# A nanobody against a phage tail-completion protein

The target is a tail-completion protein from an unclassified Caudoviricetes phage, possibly a single domain of it.

Target sequence: MIEIDLKNDLESSMGMNAYPIKIPQNAAYPAIVYKEISNGRNDDSNLDSSNLRNKYYEIVIVTPDSELVITKKNELIEKYEGFSGTMGETDIFISRIESSVPTFDNAQQNFEYNITIKFTENI

Starting nanobody, numbered sequentially along the chain: EVQLLESGGGLVQPGGSLRLSCAASGRTFSAYIMAWFRQAPGKERELVSEINTGGSTKYADSVKGRFTISRDNSKNTLYLQMNSLKPEDTAVYYCNARRYKKGKPVDYWGQGTLVTVSS

All structures and binding changes here are computed predictions, not laboratory measurements.

## 1. T53I

In CDR2, the binder's T53 rests against target P30 and hydrogen-bonds to the backbone of target G15. Once T53I is introduced, the nanobody becomes a tighter binder in the prediction, and this candidate becomes the parent for further mutations.

Isoleucine gives up the hydroxyl's bond but keeps the backbone-to-backbone one, and its contacts extend to target M16, L68 and K72. Filling this largely nonpolar niche probably outweighs that loss and the loss of a bond between binder Y100 and target S12.

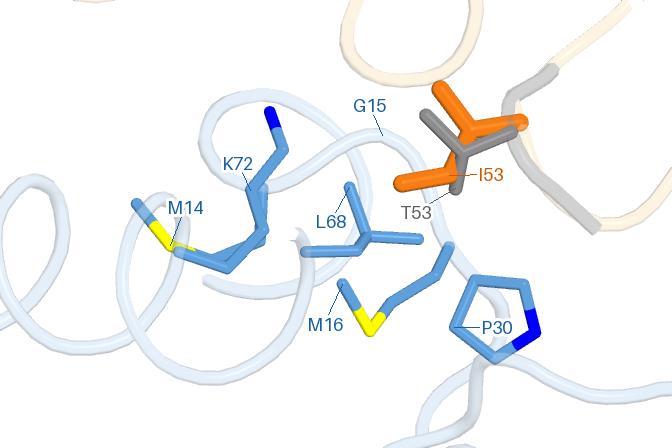
T53I beside target G15, M16, P30, L68 and K72, with the old side chain gray, the new one orange and target residues blue. Only one of the repeated predictions is pictured each time, with dashes for its possible hydrogen bonds; some don't hold up in repeat predictions, and the text doesn't count them.

## 2. A31D and K102D

A31 in CDR1 hydrogen-bonds through its backbone to target K72, while K102 in CDR3 grazes target E78. The pair of mutations is expected to weaken binding greatly.

No reliable complex emerges. An aspartate near E78 may be repelled, but neither mutation is tested alone.

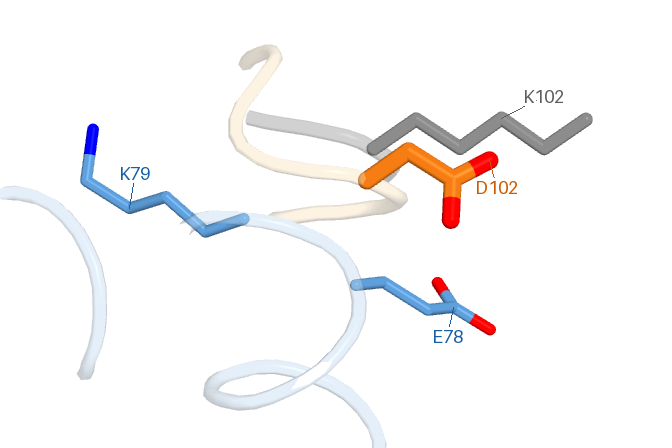
K102D overlaid on the parent's pose, near target E78 and K79.

## 3. G54Y

G54 in CDR2 lies lightly against target G15, A28, Y29 and P30. Judged against the parent, the G54Y candidate's predicted hold is far looser.

The binder cannot be placed with confidence. Glycine probably permits a close approach that leaves no room for a ring.

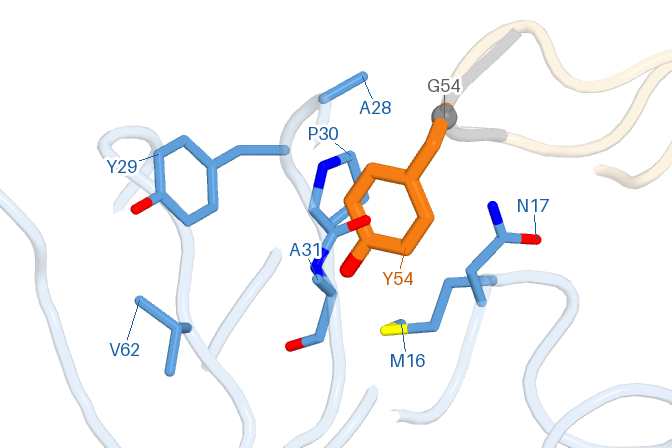
G54Y overlaid on the parent's pose, among target M16, N17, A28, Y29 and P30.

## 4. R27K and K102Y

R27 in CDR1 has no lasting target contact, and K102 only brushes target E78. With R27K and K102Y introduced, the modelled binder is neither tighter nor weaker, so the parent stays.

K27 remains unengaged. Y102 forms a backbone hydrogen bond to E78, while binder Y100 loses contact with target S12; these changes may cancel.

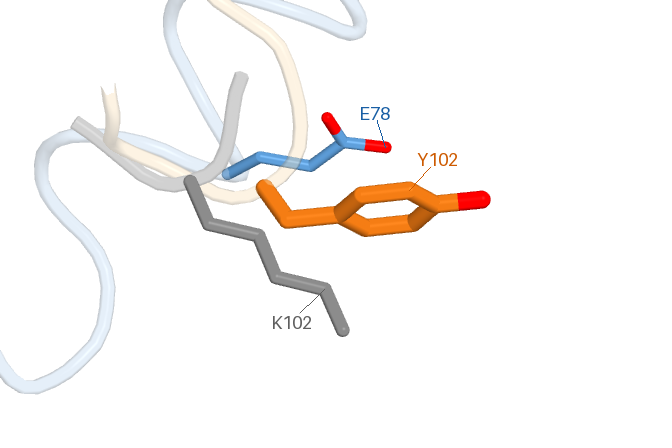
K102Y beside target E78.

## 5. Y100K

Y100 in CDR3 lies against S12 and S13 of a target helix. Y100K is expected to weaken binding sharply.

The lysine only skims these serines and target E75, and closer contact between binder K102 and target E78 does not compensate. A flexible chain seems a poor substitute for the ring's broad face.

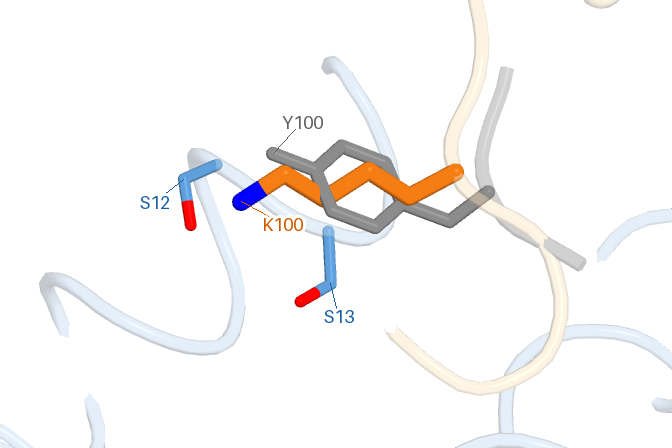
Y100K beside target S12 and S13.

## 6. R99W

R99 in CDR3 forms a salt bridge with target E75. Against the parent, the R99W candidate's computed grip is looser.

Tryptophan still touches E75 but cannot pair with its charge. That loss apparently outweighs the contacts gained between binder Y100 and target S12 and between binder K102 and target E78.

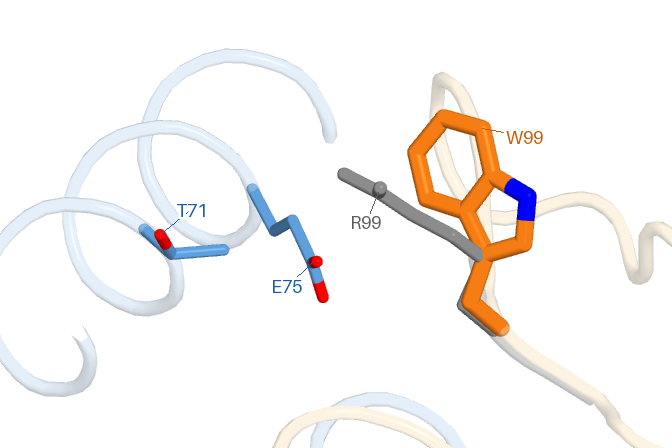
R99W beside target T71 and E75.

## 7. N52T and P105E

N52 in CDR2 sits against target G15 and hydrogen-bonds to target N17; P105 in CDR3 has no persistent contact. Once N52T and P105E are introduced, the nanobody is predicted to be a weaker binder.

T52 scarcely reaches G15 and loses the N17 bond, a plausible cause, though not an isolated one. E105 stays clear of the target, while binder Y100 trades target S12 for K79.

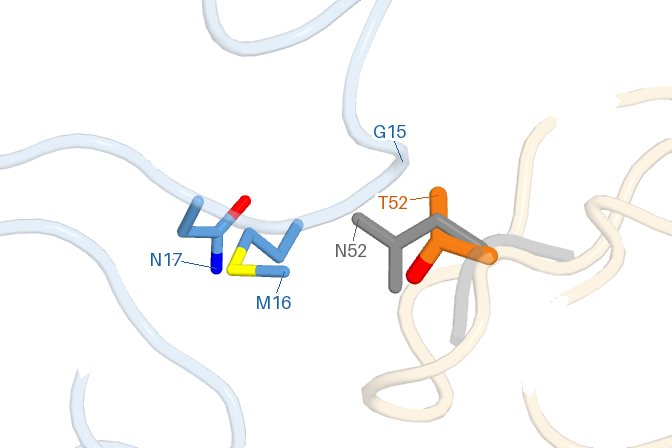
N52T beside target G15, M16 and N17.

## 8. K102V and G103F

The CDR3 neighbors K102 and G103 both graze target E78, and G103 also brushes target K79. Together, K102V and G103F are expected to weaken binding severely.

The prediction finds no dependable arrangement. Nonpolar bulk may suit this charged surface poorly, or the loop may need glycine's flexibility.

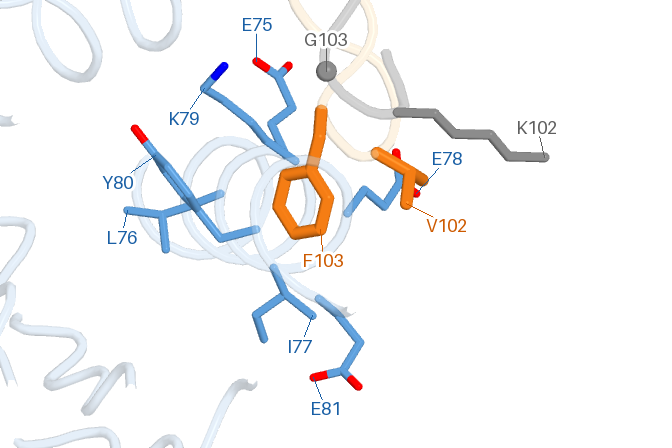
K102V and G103F overlaid on the parent's pose, near target E75, E78 and K79.

## 9. I53S and S56A

I53 fills the niche formed by target M16, P30, L68 and K72, and S56, also in CDR2, hydrogen-bonds to target N17. Compared with the parent, the I53S and S56A candidate has a much looser predicted hold.

S53 recovers threonine's bond to target G15 but keeps only P30 from the niche, although binder N52 now touches M16. A56 has no hydroxyl to offer N17. Both losses probably contribute.

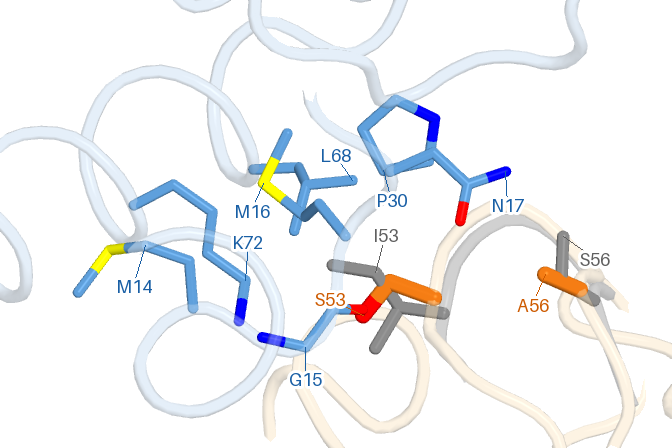
I53S and S56A beside target G15, M16, N17, P30, L68 and K72.

## 10. A31Q

The binder's A31 engages target K72 through its backbone. With A31Q in place, modelled binding is about as tight as before, and the parent is kept.

Glutamine preserves that bond and reaches target L68 and T71, but binder I53 loses touch with target M16 and K72. Gain and loss appear to balance.

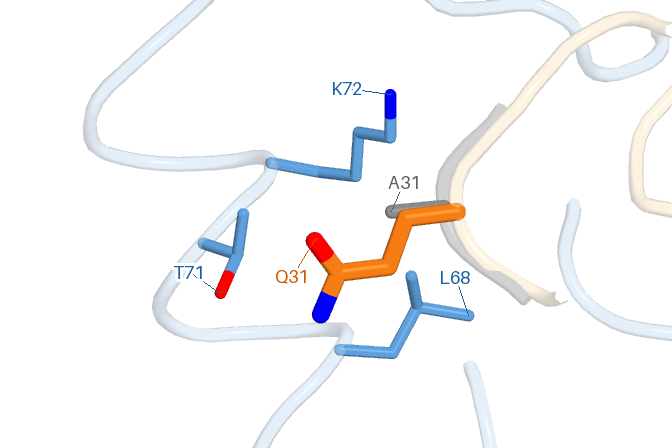
A31Q beside target L68, T71 and K72.

## 11. G54F and R99K

G54 skims target G15 and the loop from A28 to P30, while R99 pairs with target E75. G54F with R99K is expected to weaken binding greatly.

No convincing complex forms. Crowding at binder position 54 would fit the G54Y result, leaving open whether lysine can replace R99.

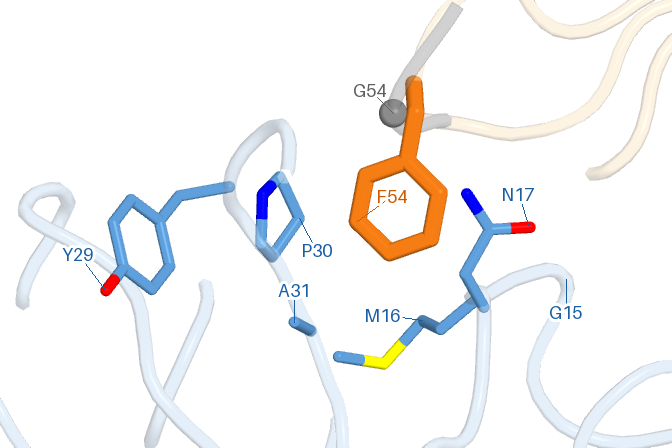
G54F among target G15, M16, N17, Y29 and P30.

## 12. S30F and N52T

S30 in CDR1 makes glancing contact with target D65 and L68, and N52 bonds to target N17. Judged against the parent, the S30F and N52T candidate's computed hold is far looser.

Its position on the target is uncertain. The drop exceeds that of the earlier N52T candidate, so the ring may add a penalty, although the accompanying mutations differ.

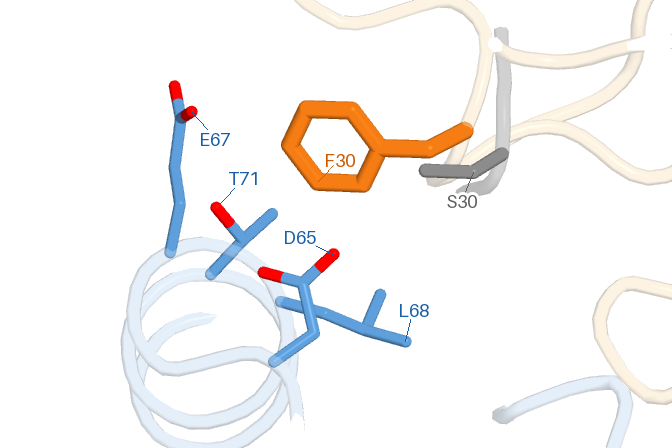
S30F near target D65, E67, L68 and T71.

## 13. S30Y and N52S

Again S30 starts at the edge of target D65 and L68, and N52 against target G15 and N17. Once S30Y and N52S are introduced, the nanobody becomes a much weaker binder in the prediction.

No trustworthy pose results. Serine may be too short to reach N17, or tyrosine too large for its site; the effects cannot be separated.

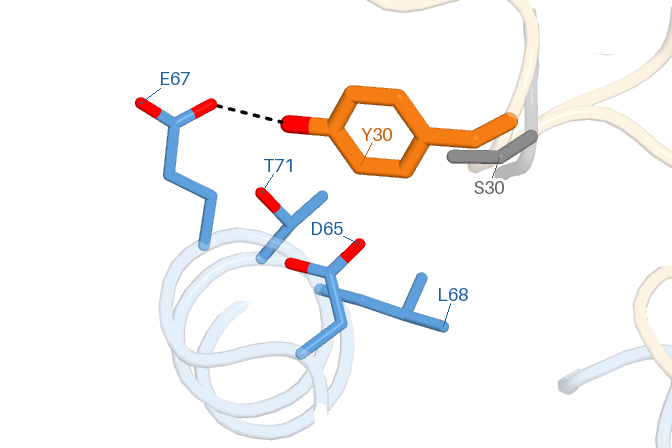
S30Y near target D65, E67, L68 and T71.

## 14. K102G and P105E

K102 just reaches target E78, and P105 has no regular partner. K102G with P105E is expected to improve binding, and this candidate becomes the parent.

G102 makes a backbone hydrogen bond to E78, and E105 remains off the target. Binder Y100 shifts from target S12 to K79, as in the earlier P105E candidate. Y102 made the same kind of bond without a net gain, so the contacts do not fully explain the result. The loop may simply settle better with both mutations.

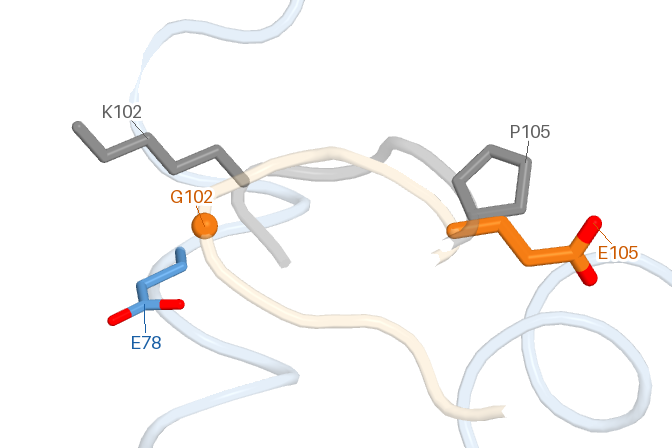
K102G and P105E, with target E78.

## 15. G54Y and Y100K

G54 still lies close to target A28, Y29 and P30, while Y100 now rests on target S13 and K79. Relative to the new parent, the G54Y and Y100K candidate's predicted grip is far looser.

The binder has no well-defined placement. Each mutation was costly alone, and the revised CDR3 does not rescue the pair.

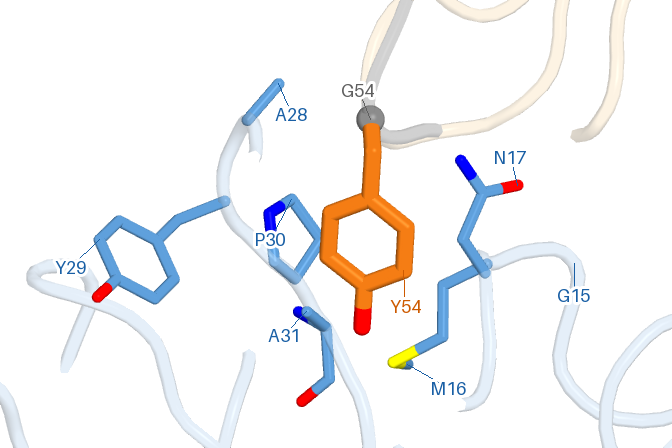
G54Y overlaid on the parent's pose, among target G15, N17, A28, Y29 and P30.

## 16. T28L and S56Y

T28 in CDR1 makes no consistent target contact, and S56 hydrogen-bonds to target N17. Once T28L and S56Y are introduced, the modelled nanobody becomes a tighter binder, and both are kept.

L28 lies against E67 and T71 on a target helix. Y56 exchanges serine's bond for contact with target N17 and A28, and hydrogen-bonds to target Y19 and the A28 backbone. Both mutations widen the interface, and either could supply the gain.

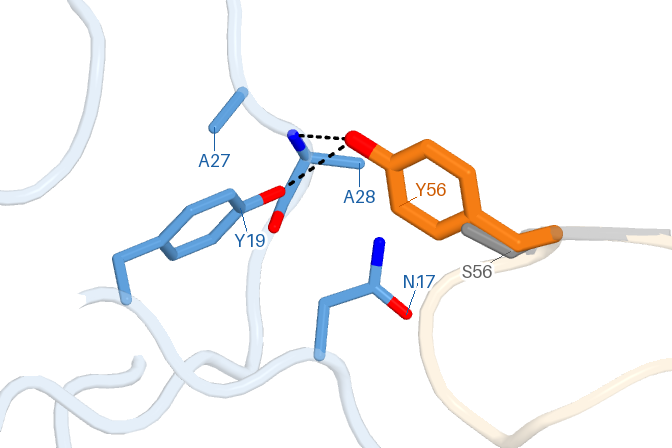
S56Y beside target N17, Y19, A27 and A28.

## What the target wants

The best design carries T28L, T53I, S56Y, K102G and P105E. It has a confidently modelled interface and is predicted to bind far better than the starting nanobody.

Final sequence: EVQLLESGGGLVQPGGSLRLSCAASGRLFSAYIMAWFRQAPGKERELVSEINIGGYTKYADSVKGRFTISRDNSKNTLYLQMNSLKPEDTAVYYCNARRYKGGKEVDYWGQGTLVTVSS

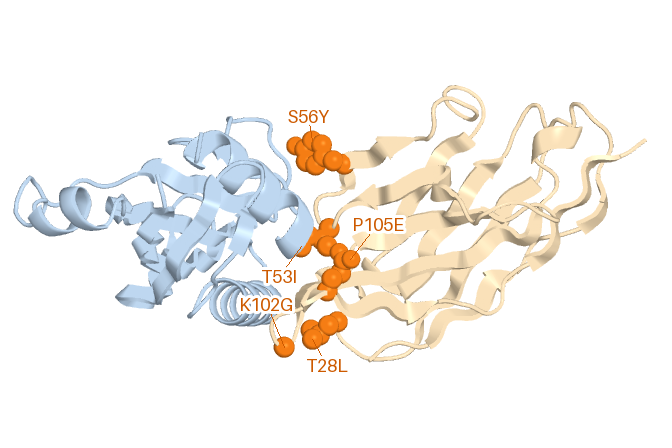
The final complex, with the target pale blue, the binder pale orange and the mutated side chains as orange spheres.

The predictions favor a CDR2 fitted closely around target G15. It needs a nonpolar side chain at 53 for the niche by target M16 and P30, and glycine at 54. Asparagine at 52, bonded to target N17, and tyrosine at 56, reaching target Y19 and A28, also appear favorable, though neither is tested in isolation.

In CDR3, they favor arginine at 99 to pair with target E75 and tyrosine at 100 against target S13 and K79. Glycine at 102, bonded to target E78, is favored together with glutamate at 105. In the final CDR1, R27 forms a salt bridge with target E67, L28 covers target E67 and T71, the A31 backbone bonds to target K72, and I33 touches target G15.

The clearest things to avoid, by these predictions, are a ring at binder position 54, lysine at 100 and loss of the charge at 99. Rings at 30 or 103, aspartate at 31 or 102, valine at 102 and smaller residues at 52, 53 or 56 are also suspect, but they fare poorly only in paired mutations.